Biochemist: How does a binder grip a surface that mixes charged lysines with greasy side chains, when burying either means displacing water? That is the problem on this DUF2141 domain-containing protein from Bacteroidota.

The target sequence is: MQTVLTYLALLLTTWFLGAQNSVAVTITGFDSNNGNVKIGLYNSEDSFLKSPFKAATKPVVGEKVQITFTNIPEGVYAISVFHDEDADHIFDMYLGLLPAEDYGTSNNAFNPFGPPQWKNAVFEVGTGDVVQQEIRIR

The starting nanobody is: QVQLVESGGGLVQPGGSLRLSCAASGFKFESSDMTWVRQAPGKGPEWIAEIYTVGDPRRTDSTKGRFTISRDNAKNTLYLQMTSLKPEDTALYYCAKLDFFQNIPEYRGPGTQVTVSS

This is the structural model for those sequences.
């Protein structure tokens, strides 16, 4: 009786702790080490390239940049990355000119005829996942 | 709605220290780059420091390392630790949230006054 209750309590504790999922992003293809890379994680088609669910900005140092988004709910996501080479507190003011800087997306879903499309950039995050995305800026 | 509320200013003698706080709400603070700006009477705004979601903070050379920006994402709070204060540091200090795509201030607080005087 107590042994079963102890296992149930351990299972419940593990269940709550195991709800923490992650998305690990590795970004390559920088043409310079100037400025910052901006990373957006999006959780819907309507928000894609408009309003990130989570975001990060990291200086470009070396040949690659790595970042992990933690505490990610299960679901469907996409990623955008932009290399802002100026780092002078001004990103290009021409909104809607995508890309104004070098960019990349999840699944390396490059679109030669316009902005990246959600349907090609999506990936799933399941329970207990540490999803790896390797994105090359083009 | 986005709100930023600064505190911790006041009157301090030259050589003194202050810690400014900026309480944030209405947006995902942990995913936002933040900055401190000051404005002295009759002068334009002057960027002081910025802090990214990841990586080292940056600050203006004019403070010569006397100011340290930091953040506590669990408390949704931005800080500016000011040391070795000089009369030239007298200004209204405000925090601002930077826009993700344009990297410019899009929201700011009302500011907190810092006065450095004998």
């Amino acid at each position: 009786m107590q042994t079963v209750l102890t296992y149930l309590a351990l299972l419940l504790t593990t269940w709550f702790l195991g709800a923490q999922n992650s998305v690990a992003v590795t970004i390559t293809g920088f043409d310079s080490n100037n400025g910052n890379v901006k990373i957006g994680l999006y959780n819907s088609e309507d928000s894609f390239l408009k309003s990130p669910f989570k975001a990060a900005t990291k200086p470009v140092v070396g040949e690659k940049v790595q970042i992990t988004f933690t505490n990610i709910p299960e679901g469907v996501y996409a990623i955008s990355v932009f290399h802002d080479e100026d780092a002078d507190h001004i990103f290009d003011m021409y909104l809607g000119l995508l890309p104004a800087e070098d960019y990349g997306t999840s699944n390396n879903a490059f679109n030669p005829f316009g902005p990246p499309q959600w349907k090609n950039a999506v990936f799933e995050v399941g329970t207990g996942d540490v999803v790896q995305q390797e994105i090359r800026i083009r | 709605q986005v709100q930023l509320v600064e505190s911790g200013g006041g009157l301090v003698q030259p050589g003194g220290s202050l810690r400014l706080s900026c309480a944030a709400s209405g947006f995902k603070f942990e995913s936002s780059d933040m900055t401190w700006v000051r404005q002295a009477p009759g002068k334009g705004p002057e960027w002081i420091a910025e802090i990214y979601t990841v990586g080292d903070p940056r600050r203006t050379d004019s403070t010569k390392g006397r100011f340290t920006i930091s953040r506590d994402n669990a408390k949704n709070t931005l800080y500016l630790q000011m040391t070795s204060l000089k009369p030239e540091d007298t200004a209204l200090y405000y925090c601002a949230k930077l826009d993700f795509f344009q990297n410019i201030p899009e929201y700011r607080g009302p500011g907190t006054q810092v006065t450095v005087s004998s």

Structural biologist: It generally needs polar partners for the polar groups it covers, and a close fit elsewhere. Every structure and binding outcome here is computed, with nothing measured. Residues are numbered sequentially along each chain, not by an antibody scheme. Each candidate faces the incumbent, the best design so far.

Biochemist: Is F101→N, in the binder's CDR3 loop, worth pursuing for binding?

Structural biologist: The starting design has no reliable placement on the target, so its contacts are unknown. No, predicted binding is worse. The variant cannot be placed either, though losing a large hydrophobic ring may matter.

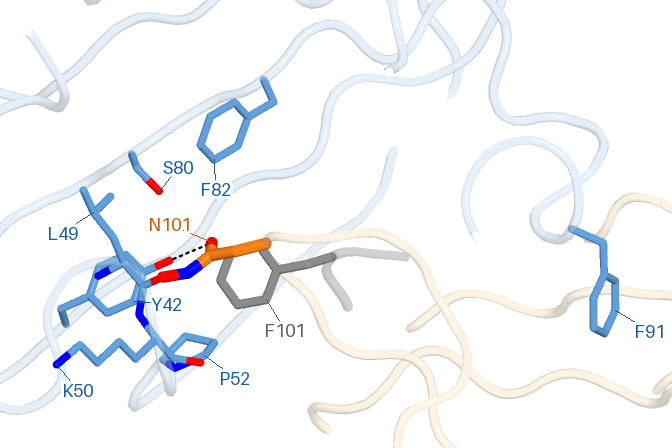
F101→N near target L49, K50 and F82, with the old side chain gray, the new one orange and target residues blue. The close-ups each come from a single predicted structure, whose polar contacts are dashed; the text follows the consensus of the predictions, so the two can differ.

Biochemist: What's the verdict on K28→T/Q102→G/N103→W, across CDR1 and CDR3?

Structural biologist: Unfavorable: weaker modelled binding. Charge, flexibility and bulk change together, and without a trustworthy structure I cannot separate them.

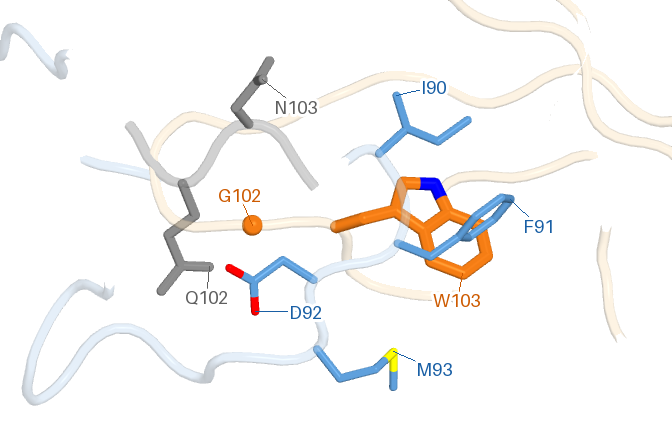
Q102→G/N103→W near target I90, D92 and M93, with the old binder overlaid on the new pose.

Biochemist: Does S31→D/T53→S/V54→S, in CDR1 and CDR2, tend to improve or spoil binding?

Structural biologist: It tends to spoil it in the predictions. The placement remains uncertain, but trimming two neighboring CDR2 side chains might remove useful nonpolar surface.

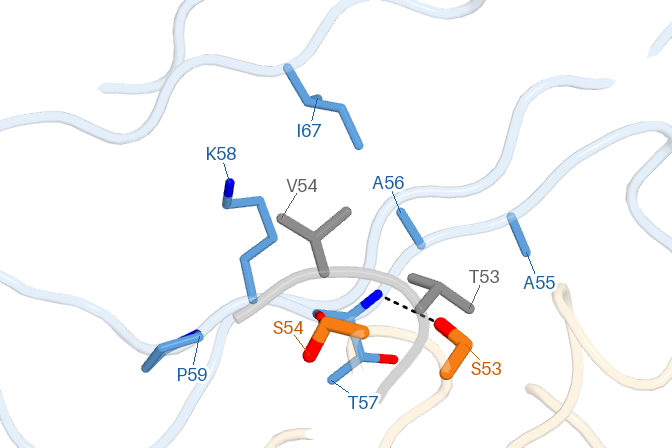
T53→S/V54→S near target A56, T57, K58 and I67.

Biochemist: Is E50→V/V54→G, both in CDR2, worth pursuing?

Structural biologist: No, it is expected to bind worse. One swap removes a charge and the other a whole side chain, with no dependable contacts to say which matters.

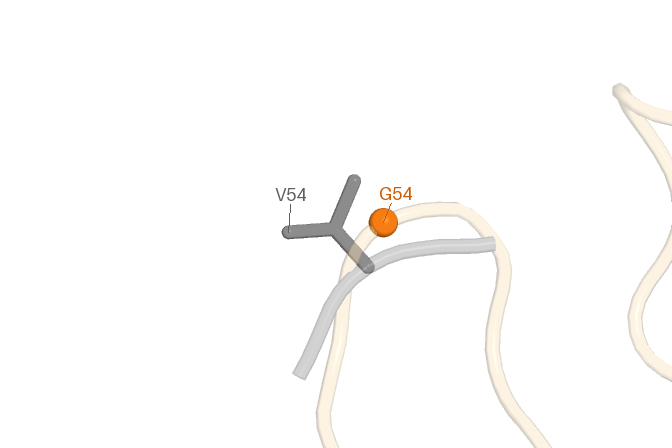
V54→G, with the old binder overlaid on the new pose and no target residue close enough to draw.

Biochemist: What's the verdict on S31→I in CDR1?

Structural biologist: Indifferent: no real change in predicted binding, and still no settled placement. The starting design remains the incumbent.

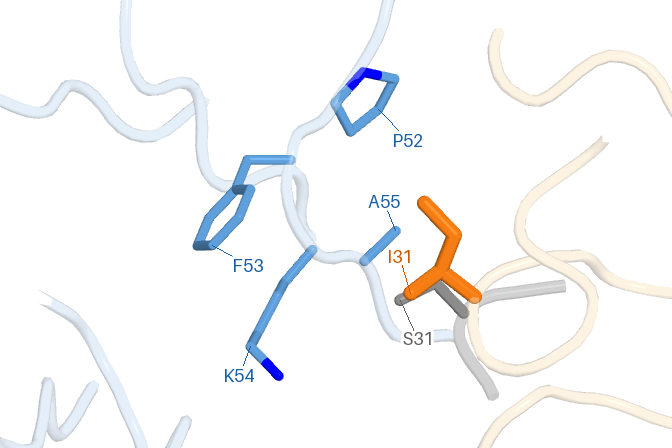
S31→I near target F53, K54 and A55.

Biochemist: Does T53→V in CDR2 help or harm binding?

Structural biologist: It harms computed binding. Valine has nearly threonine's shape but lacks the hydroxyl, so that group may be useful, though this model cannot identify a partner.

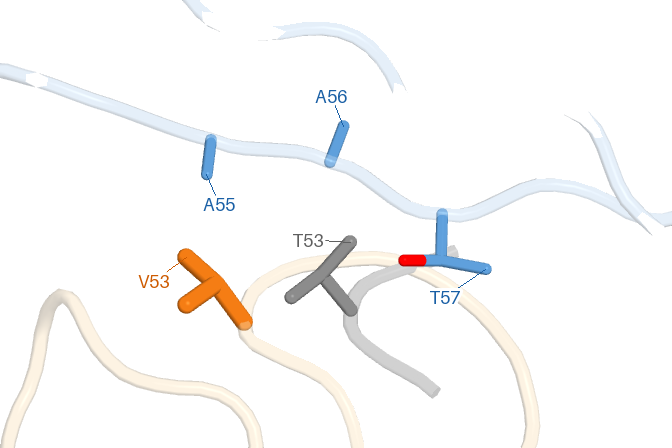
T53→V near target A55, A56 and T57.

Biochemist: Is the neighboring swap, V54→L, worth pursuing?

Structural biologist: Yes, it is predicted to bind far better and becomes the incumbent. The nanobody now takes a well-defined position, with its L54 against target K58. Leucine's extra reach probably lets it meet the hydrocarbon stem of that lysine, although one contact hardly explains so large a gain.

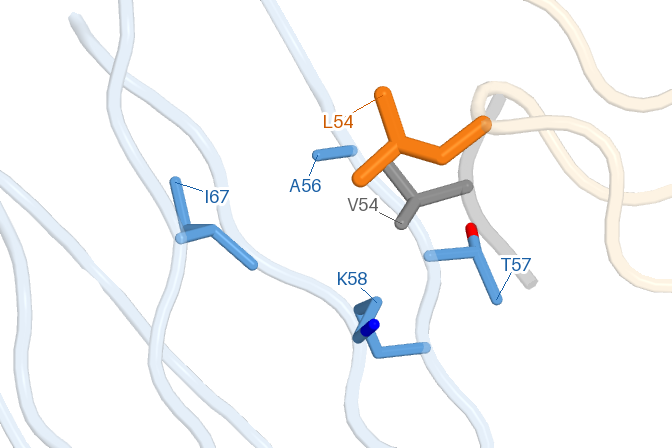
V54→L near target T57, K58 and I67.

Biochemist: What's the verdict on T53→S/F101→Y/Q102→W?

Structural biologist: In the incumbent, T53 touches target A56 and hydrogen-bonds to the backbone of target T57. Binder F101 lies against target K50 and F82, and Q102 against target I90. The verdict is very unfavorable: much weaker predicted binding.

S53 keeps the hydrogen bond but loses the packing. Y101 keeps its packing and adds hydrogen bonds to target Y42 and the target L49 backbone, while W102 meets target L98. Binder Y52 and L54 gain contacts too, but binder F100 loses its backbone hydrogen bond to target K38. Perhaps the larger rings displace CDR3, costing more than the new contacts repay.

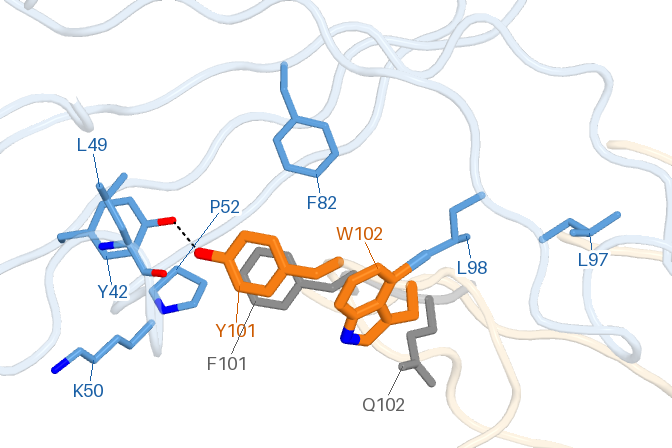
F101→Y/Q102→W near target Y42, L49, F82 and L98.

Biochemist: Does T53→H/F100→L/F101→Q improve or spoil binding?

Structural biologist: Besides the T53 and F101 contacts, this involves binder F100, which nestles among target K38, I39, P52, A55 and F82. It spoils modelled binding badly, leaving no reliable placement. Removing both aromatic rings plausibly dismantles a hydrophobic anchor, though the histidine may contribute.

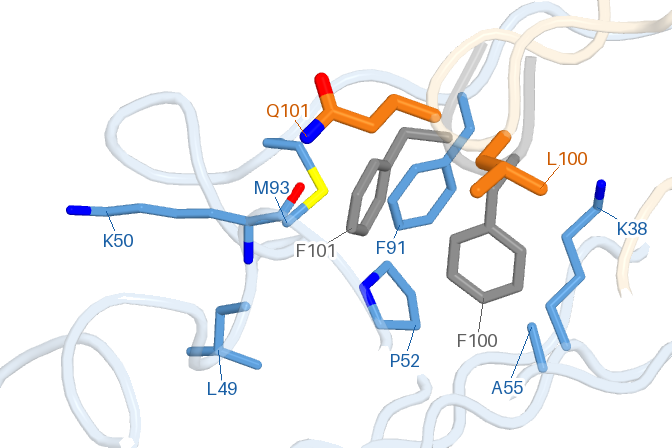
F100→L/F101→Q overlaid on the earlier pose, near target K38, L49, K50 and P52.

Biochemist: Is K28→S/Q102→T/I104→R worth pursuing?

Structural biologist: Binder K28 hydrogen-bonds to the backbone of target F53, while Q102 and I104 both touch target I90. Yes, predicted binding is better, and all three swaps carry forward.

S28 has no steady partner, T102 rests against target D92, and R104 forms a salt bridge with that same aspartate. Binder N103 gains a hydrogen bond to target D84, while L54 loses its packing against target K58. Better polar pairing along CDR3 may be responsible, but no single swap can take the credit.

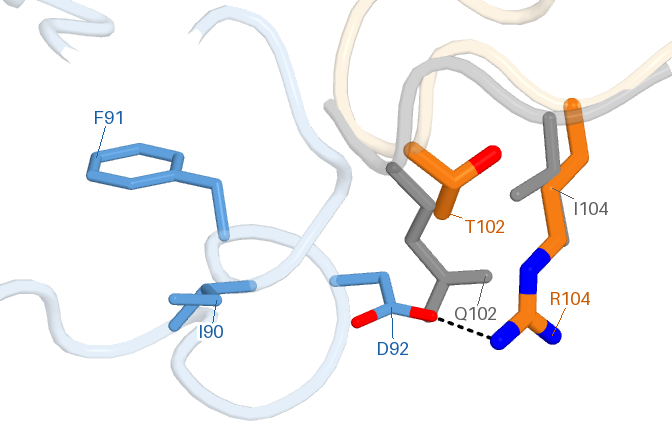
Q102→T/I104→R near target I90, F91 and D92.

Biochemist: What's the verdict on D33→E in CDR1?

Structural biologist: Binder D33 forms a salt bridge with target K38, and both touches and hydrogen-bonds to target T57. Strongly unfavorable: computed binding is far weaker. E33 retains those interactions, yet the bridge from binder R104 to target D92 disappears. The local contacts do not explain the drop; possibly the extra methylene shifts how the nanobody sits.

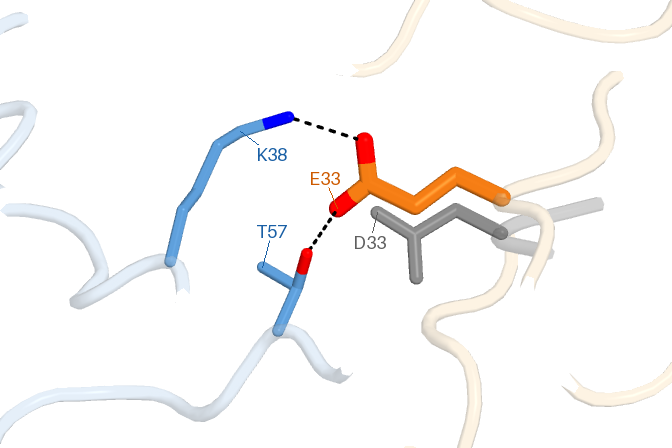
D33→E near target K38 and T57.

Biochemist: Does D33→Y/L54→Q tend to strengthen or weaken binding?

Structural biologist: D33 holds target K38 and T57, whereas L54 now only grazes target T57, K58 and I67. The pair greatly weakens predicted binding, and the placement becomes uncertain. Replacing a compact acid with a bulky neutral ring is a likely cause, though the glutamine's share is unknown.

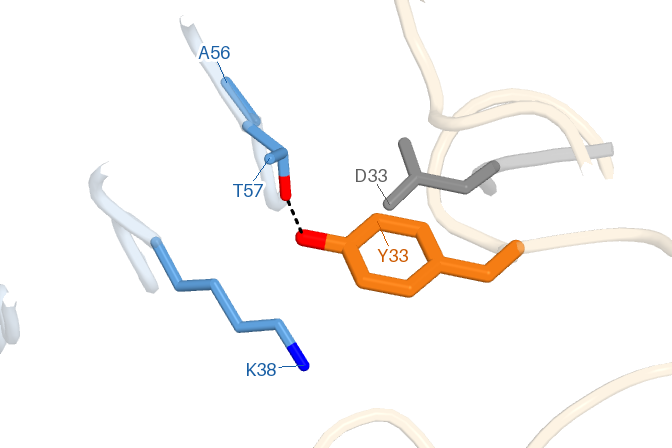
D33→Y near target K38, A56 and T57.

Biochemist: Is S31→I/D56→I/F100→S, one swap in each CDR, worth pursuing?

Structural biologist: Binder S31 touches target K54 and A55 and hydrogen-bonds to the latter's backbone. D56 lies against target P59, and F100 fills its largely hydrophobic niche. No, this is expected to bind far worse, with no credible bound position. Since S31→I alone is neutral in the starting design, I suspect the other swaps, particularly the loss of the ring.

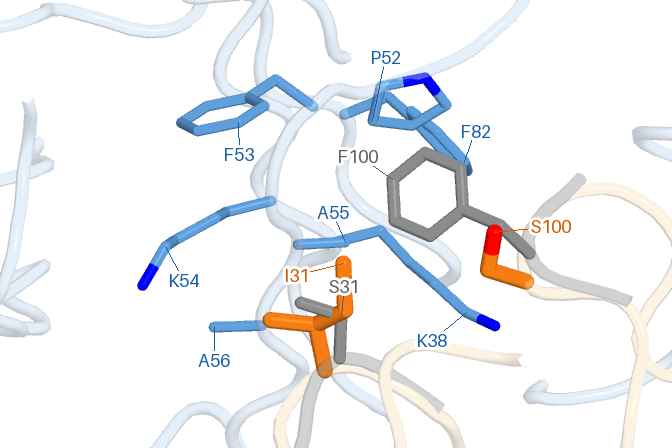
S31→I/F100→S overlaid on the earlier pose, near target K38, K54, A55 and F82.

Biochemist: What's the verdict on D33→P/T53→F/R104→H?

Structural biologist: Binder D33 and R104 pair with target K38 and D92 respectively, and T53 sits at target A56 and T57. Very unfavorable: modelled binding falls steeply, and no contacts can be trusted. Lost charges, a constraining proline and crowding by phenylalanine could each contribute.

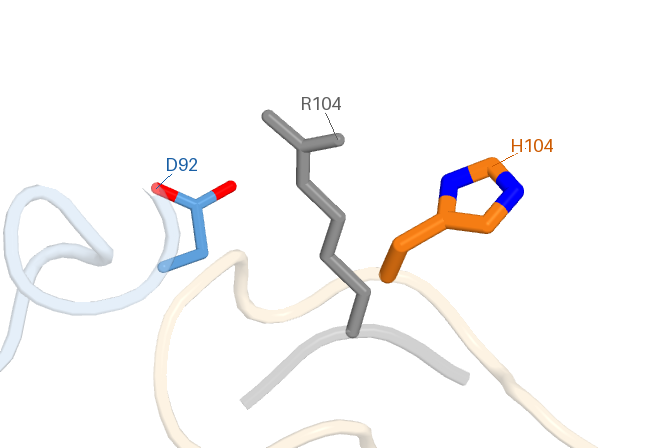
R104→H overlaid on the earlier pose, near target D92.

Biochemist: Does T53→S on its own improve or spoil binding?

Structural biologist: The threonine contacts target A56 and bonds to the backbone of target T57. The swap worsens predicted binding. Serine preserves the bond but loses the contact with target A56, which binder L54 picks up. Since valine also fares worse in the starting design, this position seems to need both hydroxyl and methyl.

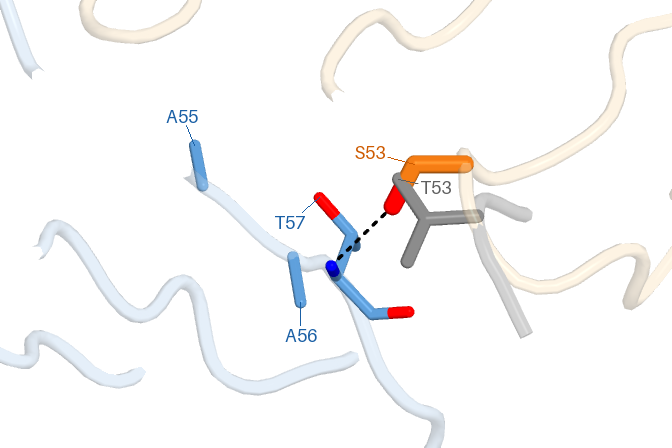
T53→S near target A55, A56 and T57.

Biochemist: Is L54→R/F100→Y/R104→Y worth pursuing?

Structural biologist: L54 brushes the target near K58, F100 sits in its niche by target F82, and R104 pairs with target D92. No, computed binding is far worse, with no dependable placement. Arginine might be repelled by the nearby lysine, the niche might not accommodate a hydroxyl, and Y104 cannot form a salt bridge.

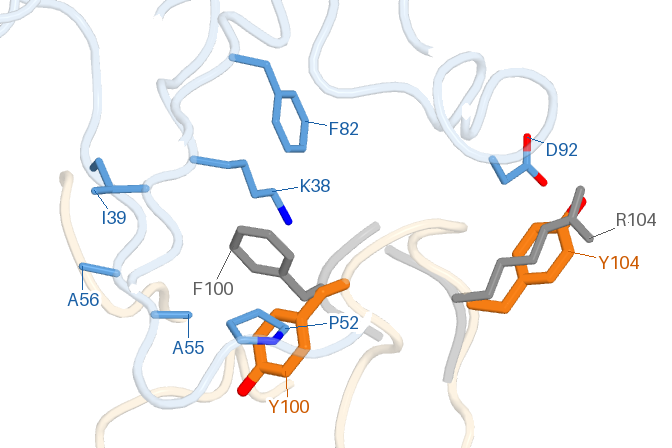
F100→Y/R104→Y overlaid on the earlier pose, near target K38, I39, F82 and D92.

Biochemist: What's the verdict on P57→V/T102→N, in CDR2 and CDR3?

Structural biologist: Binder P57 has no consistent target contact, and T102 touches target D92. Favorable: stronger predicted binding, making this the incumbent.

V57 also lacks a steady partner, and N102 only skims target M93. Elsewhere, binder D56 gains a salt bridge to target K58, while R104 loses its bridge to target D92. Removing proline may let CDR2 adjust, but the swapped residues' own contacts do not explain the gain.

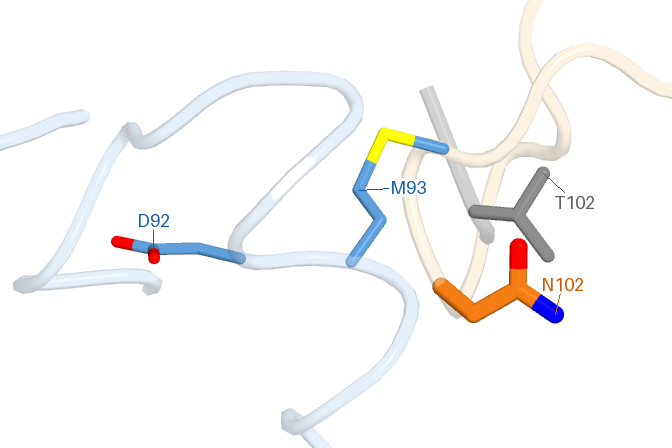
T102→N near target D92 and M93.

Biochemist: Does S31→D alone improve or spoil binding?

Structural biologist: S31 still lies against target K54 and A55, bonding to the alanine's backbone. The swap seems to do neither in the predictions, so the incumbent stays. D31 keeps that bond and the lysine contact and adds a salt bridge to target K54, but loses the packing against target A55. That loss, or the cost of stripping water from the charges, may cancel the benefit.

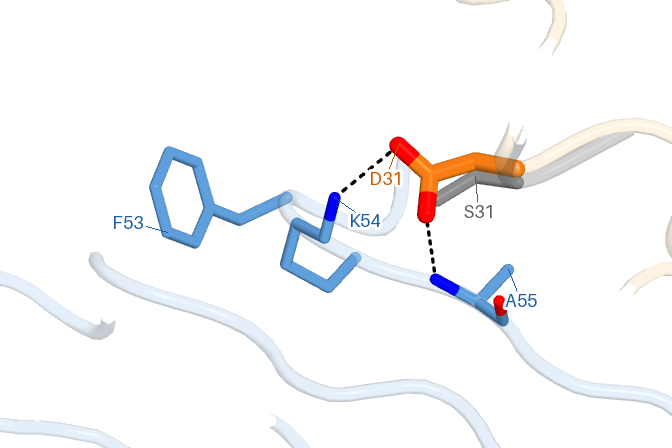
S31→D near target F53, K54 and A55.

Biochemist: Which candidate is best overall?

Structural biologist: The one carrying K28→S/V54→L/P57→V/Q102→N/I104→R. It is predicted to bind far better than the start, with a confidently modelled interface.

Its sequence is: QVQLVESGGGLVQPGGSLRLSCAASGFSFESSDMTWVRQAPGKGPEWIAEIYTLGDVRRTDSTKGRFTISRDNAKNTLYLQMTSLKPEDTALYYCAKLDFFNNRPEYRGPGTQVTVSS

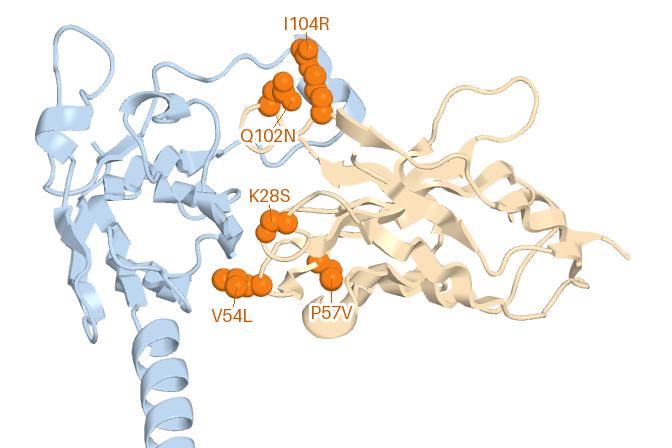
The whole final complex, with the target pale blue, the binder pale orange and side chains that differ from the start as orange spheres.

Biochemist: So what does this target want from a binder?

Structural biologist: The predictions favor an aromatic core surrounded by well-fitted polar groups. Binder F100 occupies the niche formed by target K38, I39, P52, A55 and F82, while F101 covers target L49, K50 and F82. Target K38 is also held by binder D33, the F100 backbone and N103, which reaches target D84 as well. Binder E30 and D56 supply acids for target K54 and K58.

In CDR2, they favor threonine at 53, for packing plus a bond to the target backbone, and leucine at 54, which ends up against target I67. Binder Y52 contacts target N36, T57 and P59, though no swap tests it. Binder position 31 tolerates different chemistries, while S28, V57, N102 and R104 have support only in combination.

The predictions argue against lengthening the binder's D33, removing either the hydroxyl or the methyl of T53, or replacing the CDR3 phenylalanines, although F100 changes only alongside other residues. They also give no reason to chase extra hydrogen bonds or salt bridges at the expense of the existing fit.